Q: The target is a peptidylprolyl isomerase from Dimargaris cristalligena.

Target sequence: MGVDIKTIAEGYGPNPKQGQTVTIHYTSILPNGSKFDSSHDRNCPSSFVVGRGKVIRGWEEAVLKMKKGGKAWLTVTPDYGFGSRGSLPIIPPNSKLIFDFELIDIK

Starting minibinder: MDEKEYKKYLKALKRLEKRFIKEYGISKKEFYEILFERSGGGGLAEIYEILHYELKEEDPEAYKKEMKELKEFFKRRLKKR

This is the structural model for those sequences.
């Protein structure tokens, strides 16, 4: 499946396109419920250019289906996340990942 | 990692943030933009070895390697400006 998007708030306007810069807030959660990262905890949203392969595939695909101001619960299969390698010791091999995702801005 | 442990690593990250802001003359926003570009969405997980050493002073060789790589990434990214 890759990424499952459960919309919490739809947002407005057009979806992001390849080459645009998106700004997000997120909380990253392992399947056991443990948080391992959050942009909220550092009071600083994160940004990336869509389509540059600089973030996990699940995020790249999810933002293309979201709108500015949108919020979603993302469930990302390992092949769209950190795969069989994971990011030890925090992210085990073959981890499904859960994200509380907010698309703040598109430029 | 449980919530108590997560908060310790978060505190270590904020110390690293302040150090890099001072050393490279960048904003908090720039620090996290560059760190995020390197991490690919892995966040704390992608710099765990650095934060682990900052917190517990274990495995100094892994720390030296990871810190050198992180500083080189920051230097390259900032040089393009």
């Amino acid at each position: 499946m890759g990424v499952d998007i459960k919309t919490i708030a739809e947002g407005y306007g057009p979806n992001p396109k390849q080459g645009q810069t998106v700004t997000i807030h997120y909380t990253s959660i392992l399947p056991n419920g443990s948080k391992f990262d959050s942009s909220h905890d550092r009071n600083c949203p994160s940004s990336f250019v869509v389509g540059r392969g600089k973030v996990i595939r699940g995020w790249e695909e999810a933002v293309l289906k979201m709108k500015k101001g949108g919020k979603a619960w993302l469930t990302v299969t390992p092949d769209y996340g950190f795969g069989s390698r994971g990011s030890l010791p925090i992210i085990p091999p073959n981890s499904k990942l859960i994200f509380d995702f907010e698309l703040i801005d598109i430029k | 990692m449980d919530e108590k442990e997560y908060k310790k690593y978060l505190k270590a990250l904020k110390r690293l943030e302040k150090r890099f802001i001072k050393e490279y003359g960048i904003s908090k926003k720039e620090f996290y933009e560059i760190l995020f570009e390197r991490s690919g969405g892995g966040g704390l997980a992608e710099i765990y070895e650095i934060l682990h050493y900052e917190l517990k002073e274990e495995d100094p060789e892994a720390y030296k390697k990871e810190m050198k790589e992180l500083k080189e990434f920051f230097k390259r990214r900032l040089k393009k400006r």

A: All structures and binding outcomes here are computed predictions, not measurements.

Q: What does F36Y/Y48T do to the binder?

A: Binder Phe36, in helix 2, nestles among target Tyr26, Ser46, Ser47, Phe48, Val55 and Trp59, while Tyr48, in helix 3, covers target Pro89 and Ile90. The candidate comes out far behind in the prediction, with no reliable placement. Burying a hydroxyl or losing a ring could be responsible.

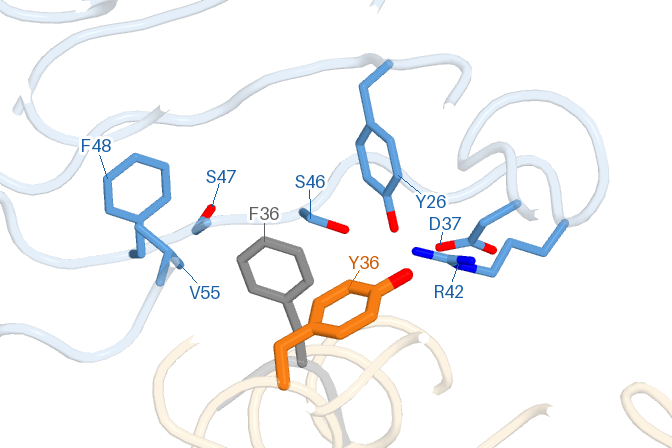
F36Y, overlaid on the earlier pose near target Tyr26, Phe48 and Val55, with the old side chain gray, the new orange and target residues blue. In every panel, a dashed line is a polar contact in that particular model; the text counts only contacts that most of the models share.

Q: How about Y32E/F36V?

A: Binder Tyr32 lies against target Arg42 and Cys44, one helical turn from Phe36 in its pocket. The pair is predicted to impair binding. Glu32 gains a salt bridge to target Arg42, but Val36 reaches only target Ser46, probably leaving the pocket underfilled.

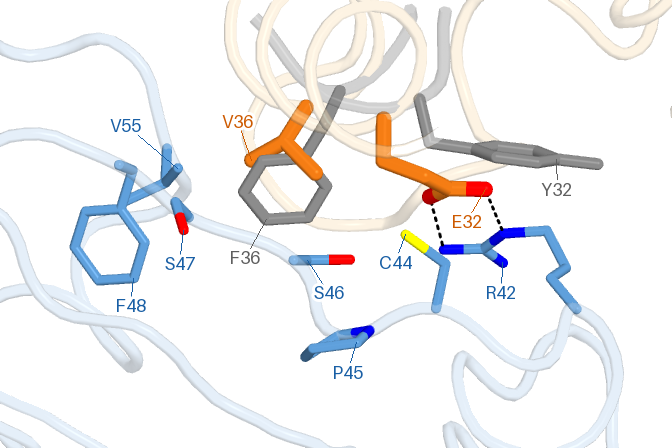
Y32E/F36V beside target Arg42, Cys44 and Ser46.

Q: And Y6D/E46Q?

A: Binder Tyr6, in helix 1, spans target Lys35, Phe36, Asp37 and Asp41, hydrogen-bonding to Asp41 and the Ser38 backbone. Binder Glu46 hydrogen-bonds to target Ser87. This candidate is predicted to bind more weakly. Asp6 pairs with target Lys35 but sits near the like-charged Asp41, and Gln46 only grazes Ser87. The lost ring and hydrogen bonds likely outweigh the salt bridge.

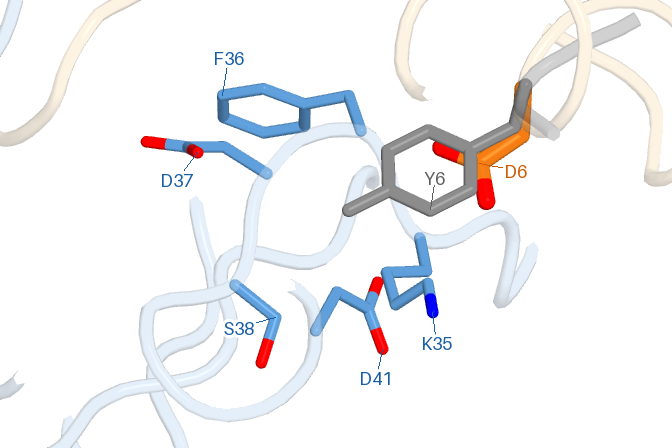
Y6D near target Lys35, Phe36 and Asp41.

Q: What happens with G40I/L44T?

A: In the binder's loop between helices 2 and 3, Gly40 makes a backbone hydrogen bond with target Ile56, and Leu44 brushes target Phe36 and Asp37. The substitutions are predicted to diminish binding greatly, and the complex has no dependable arrangement. The loop may need glycine's flexibility, though neither change is isolated.

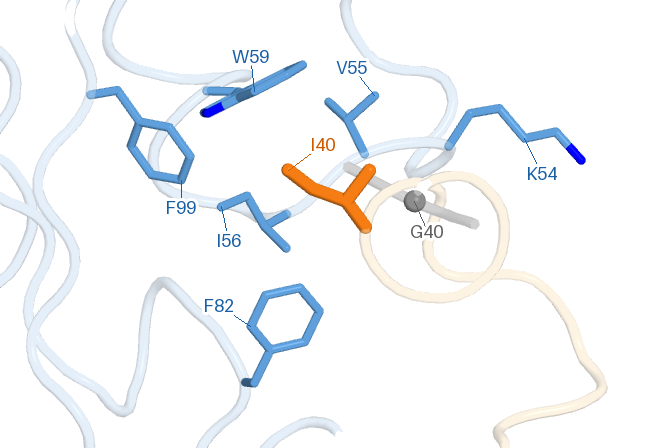
G40I near target Lys54, Val55 and Ile56.

Q: What about E3D/F36Y?

A: Binder Glu3 makes no lasting target contact, while Phe36 fills its pocket. The candidate comes out behind in the prediction. Asp3 also stays clear, and Tyr36 keeps target Ser46, Val55 and Trp59 but loses Tyr26, Ser47 and Phe48. That points to the hydroxyl fitting poorly in this largely nonpolar site.

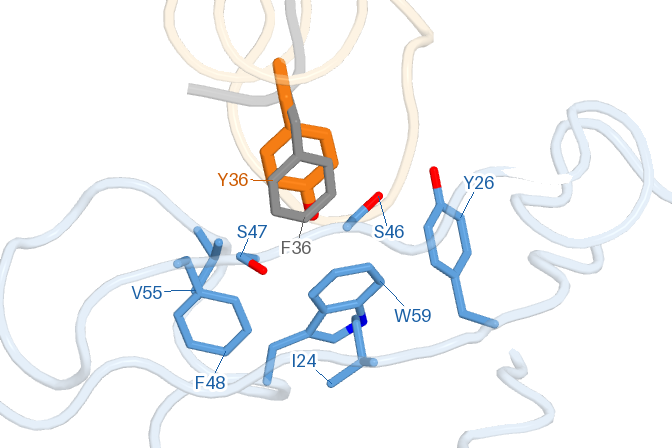
F36Y among target Tyr26, Phe48, Val55 and Trp59.

Q: What does E33Q/H52F change?

A: Neither binder Glu33, in helix 2, nor His52, in helix 3, steadily touches the target. Together the substitutions are predicted to improve binding, so this becomes the parent sequence. Gln33 rests on target Ser47 and hydrogen-bonds to its backbone, while Phe52 meets target Pro89. An amide can donate a hydrogen bond and aromatic rings suit proline, so either could help.

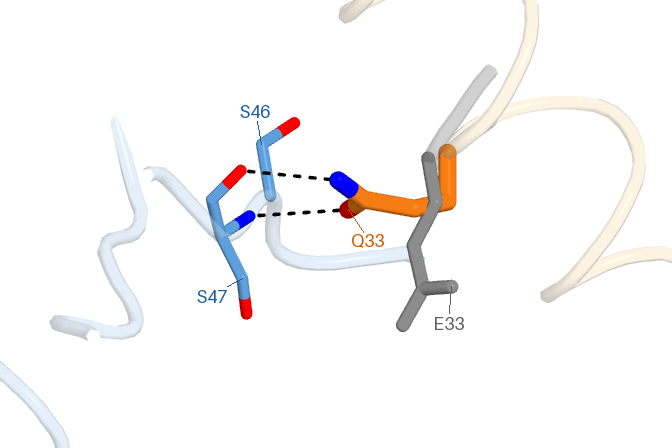
E33Q beside target Ser46 and Ser47.

Q: How does F36H/L44K fare?

A: Binder Phe36 occupies the pocket, and Leu44 now leans on target Asp37 and Arg42, with its backbone bonded to Asp37. The candidate is predicted to bind more weakly than the parent sequence. His36 touches only target Tyr26 and Trp59, and Lys44 puts positive charge near target Arg42. Both sites seem to prefer nonpolar side chains.

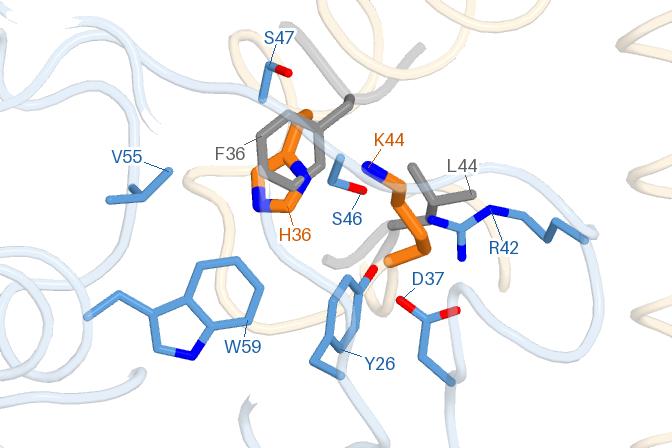
F36H/L44K near target Tyr26, Asp37, Arg42 and Trp59.

Q: And A45H/E46D?

A: At the start of helix 3, binder Ala45 contacts target Phe82 and Ile91, and Glu46 now just skims Ser87. This pair comes out ahead in the prediction and is carried forward. His45 keeps those contacts, adds target Phe36 and Ser87, and hydrogen-bonds to Ser87. Asp46 remains marginal, so the polar ring is the likelier contributor, though it is not tested alone.

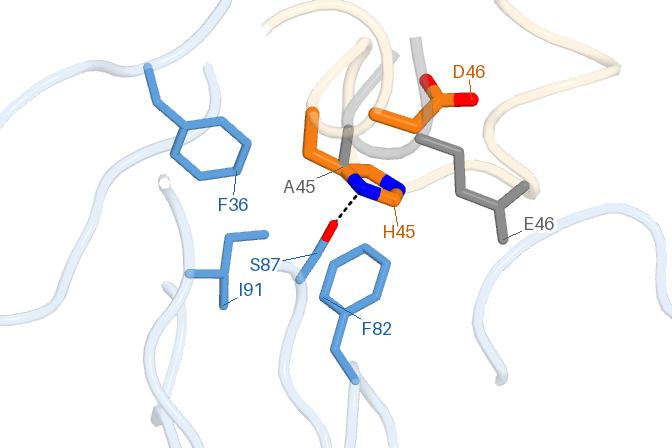
A45H/E46D near target Phe36, Phe82, Ser87 and Ile91.

Q: What comes of G40E/G42M?

A: The backbones of binder Gly40 and Gly42 hydrogen-bond to target Ile56 and Ser28, respectively. The candidate is predicted to bind far more weakly. Met42 reaches target Phe36, Trp59, Phe82 and Phe99, but both bonds disappear, as does the one from binder Leu44 to target Asp37. The added bulk may unseat the loop.

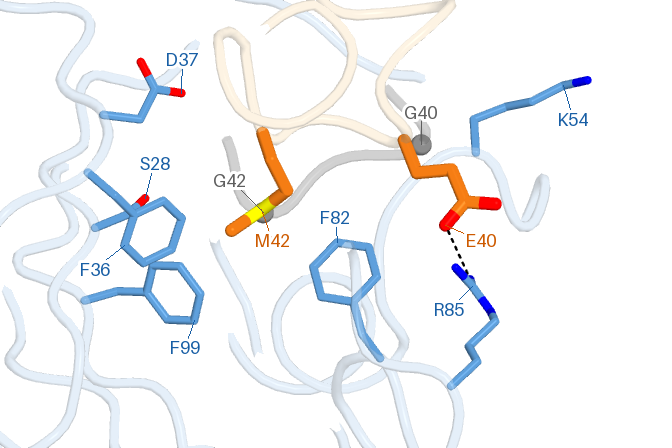
G40E/G42M near target Ser28, Lys54, Phe82 and Phe99.

Q: How about G42A/Y48L?

A: Binder Gly42 bonds to target Ser28, while Tyr48 touches target Ile90 and bonds to the backbone of target Phe36. The substitutions are predicted to impair binding. Ala42 contacts target Ile56, Trp59, Phe82 and Phe99 but loses Ser28, and the Ile56 bond shifts from binder Gly40 to Gly41. Leu48 keeps only Ile90. Even a methyl group may displace the loop, though the lost tyrosine could also matter.

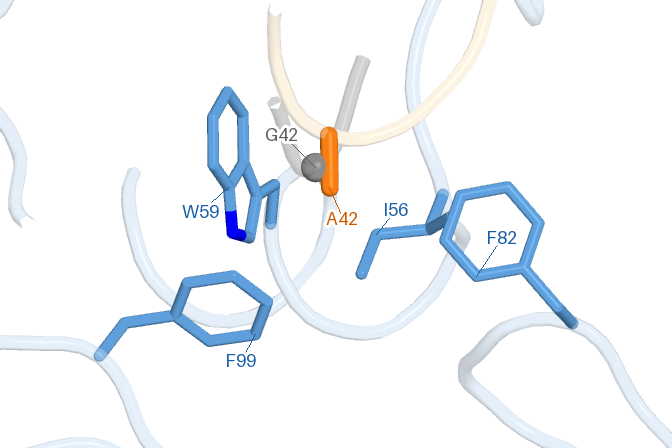
G42A among target Ile56, Trp59, Phe82 and Phe99.

Q: What about F36G/H45K?

A: Binder Phe36 fills the pocket by target Trp59, and His45 sits among target Phe36, Phe82, Ser87 and Ile91. In the prediction, this candidate comes out far behind. Gly36 merely brushes target Lys54, Lys45 retains Phe82 and Ser87 without the hydrogen bond, and binder Gln33 leaves target Ser47. Removing both rings probably strips away much of the close fit.

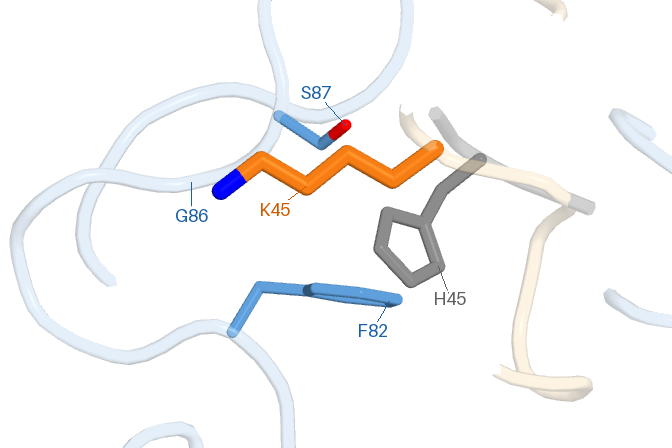
H45K near target Phe82 and Ser87, with the old binder overlaid on the new pose.

Q: And E49K/I50L?

A: In helix 3, binder Glu49 touches target Pro89, while Ile50 has no regular target partner. The pair is predicted to boost binding and joins the parent sequence. Lys49 only grazes target Leu88 and Pro89, and Leu50 stays clear, so the contacts do not explain the gain.

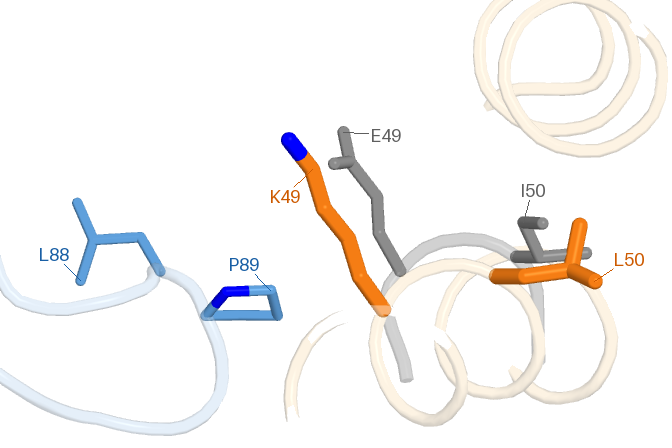
E49K/I50L near target Leu88 and Pro89.

Q: What does L10R/Q33L do?

A: Binder Leu10 rests against target Asp41, and Gln33 bonds to the target's Ser47 backbone. These substitutions are predicted to diminish binding sharply. Arg10 bonds to the Asp41 backbone, but binder Lys14 stops doing so, and Leu33 hardly reaches Ser47. Arginine seems merely to replace an existing bond, while leucine cannot supply glutamine's.

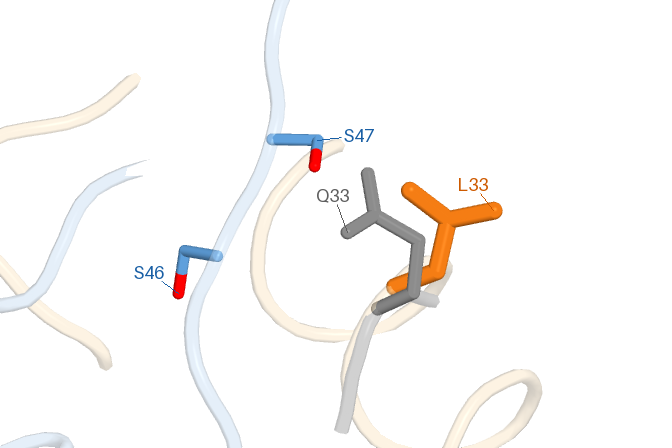
Q33L beside target Ser46 and Ser47.

Q: How does M1V/H45L compare?

A: Binder Met1 touches target Phe36 and Ile90, with its backbone bonded to Ser34, and His45 bonds to target Ser87. The candidate is predicted to bind more weakly. Val1 adds a backbone bond to target Lys35 but gives up Phe36 and Ile90. Leu45 makes broad nonpolar contact without the Ser87 bond. Either loss might account for the result.

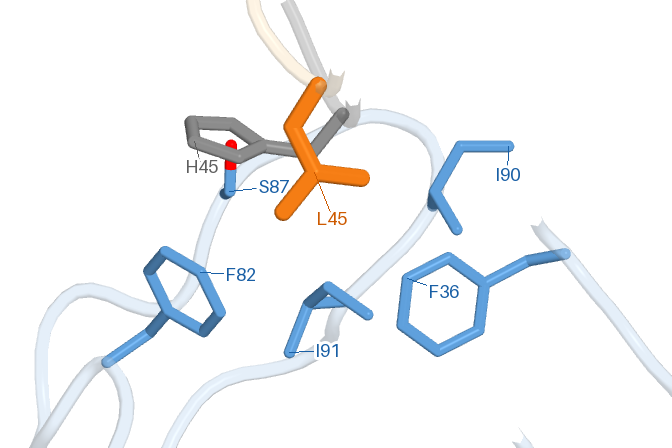
H45L among target Phe36, Phe82, Ser87, Ile90 and Ile91.

Q: What happens with G42L/H45Y?

A: Binder Gly42 and His45 hydrogen-bond to target Ser28 and Ser87, respectively. The prediction puts this candidate far behind. Leu42 meets target Ile56 and Phe82, and Tyr45 meets target Phe36, Phe82, Ser87 and Ile91, but neither bond survives. Binder Phe36 also loses target Tyr26, suggesting that crowding shifts the binder.

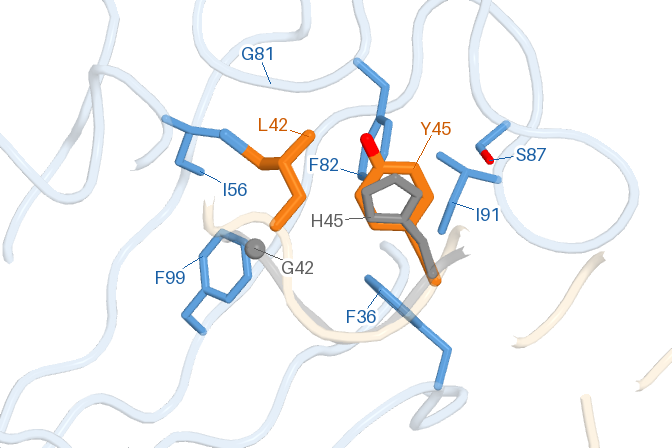
G42L/H45Y near target Ile56, Phe82 and Ser87.

Q: And G41L/L44T?

A: Binder Gly41 lightly touches target Lys54, Val55, Ile56, Trp59 and Phe82, while Leu44 lies on target Asp37 and Arg42. The pair is predicted to impair binding severely. Thr44 adds hydrogen bonds to those same two residues. Leu41 contacts target Phe82 and takes over the Ile56 bond from binder Gly40, so a rearranged loop may cost more than the new bonds repay.

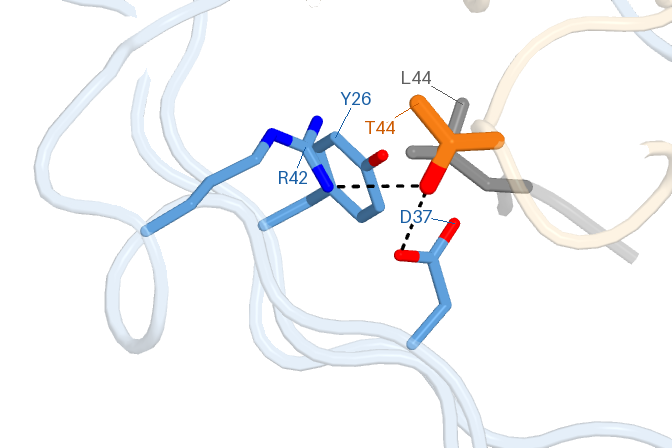
L44T near target Tyr26, Asp37 and Arg42.

Q: What about G40E/G42A?

A: Binder Gly40 and Gly42 hold target Ile56 and Ser28 through backbone bonds. This candidate comes out behind in the prediction. Glu40 forms a salt bridge with target Lys54, and Ala42 meets target Ile56, Trp59, Phe82 and Phe99. However, the Ser28 bond goes and the Ile56 bond moves to binder Gly41, again suggesting that side chains disturb this loop.

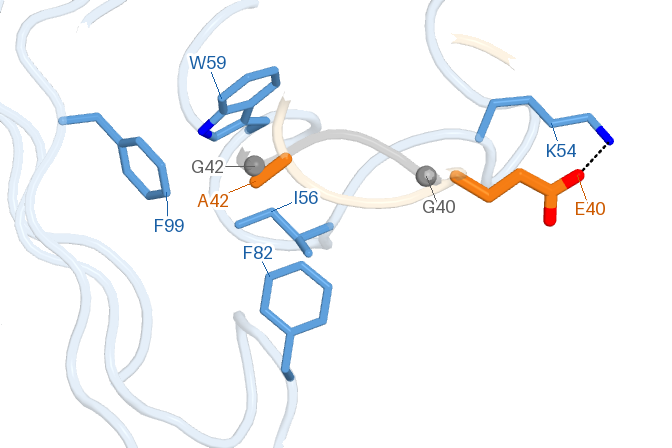
G40E/G42A near target Lys54, Ile56, Trp59 and Phe82.

Q: Which design is best overall?

A: The one carrying E33Q/A45H/E46D/E49K/I50L/H52F. It is predicted to bind far more tightly than the starting design, with a confidently modelled interface.

Its sequence: MDEKEYKKYLKALKRLEKRFIKEYGISKKEFYQILFERSGGGGLHDIYKLLFYELKEEDPEAYKKEMKELKEFFKRRLKKR

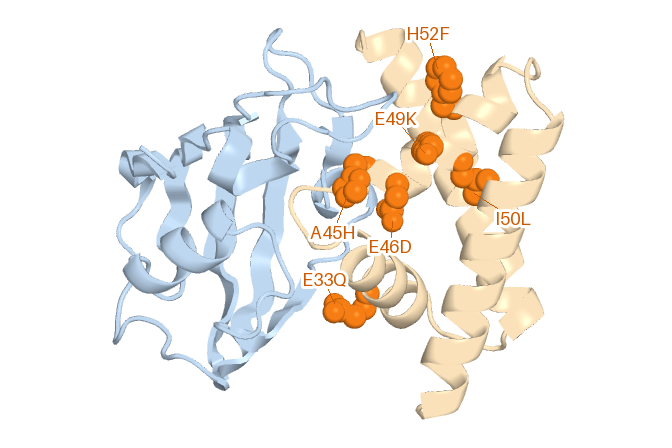
The final complex, with the target pale blue, the binder pale orange and side chains that differ from the start as orange spheres.

Q: What does this target want from a binder?

A: Substitutions come in pairs here, so individual roles are inferred. The predictions favor phenylalanine at binder position 36, filling the pocket of target Tyr26, Phe48, Val55 and Trp59. They favor glycines at 40 to 42, which appear to let the loop's backbone reach target Ile56 and Ser28, and leucine at 44 against target Asp37 and Arg42.

Around that core, they favor binder Tyr6 along target Lys35 to Asp41, Tyr32 against target Arg42 and Cys44, and rings at 48 and 52 over target Ile90 and Pro89. Binder Gln33 and His45 combine close contact with hydrogen bonds to target Ser47 and Ser87.

The predictions argue against smaller or more polar residues at binder position 36, side chains on the loop glycines, like charges near target Asp41 or Arg42, and trading a well-fitted residue for a salt bridge.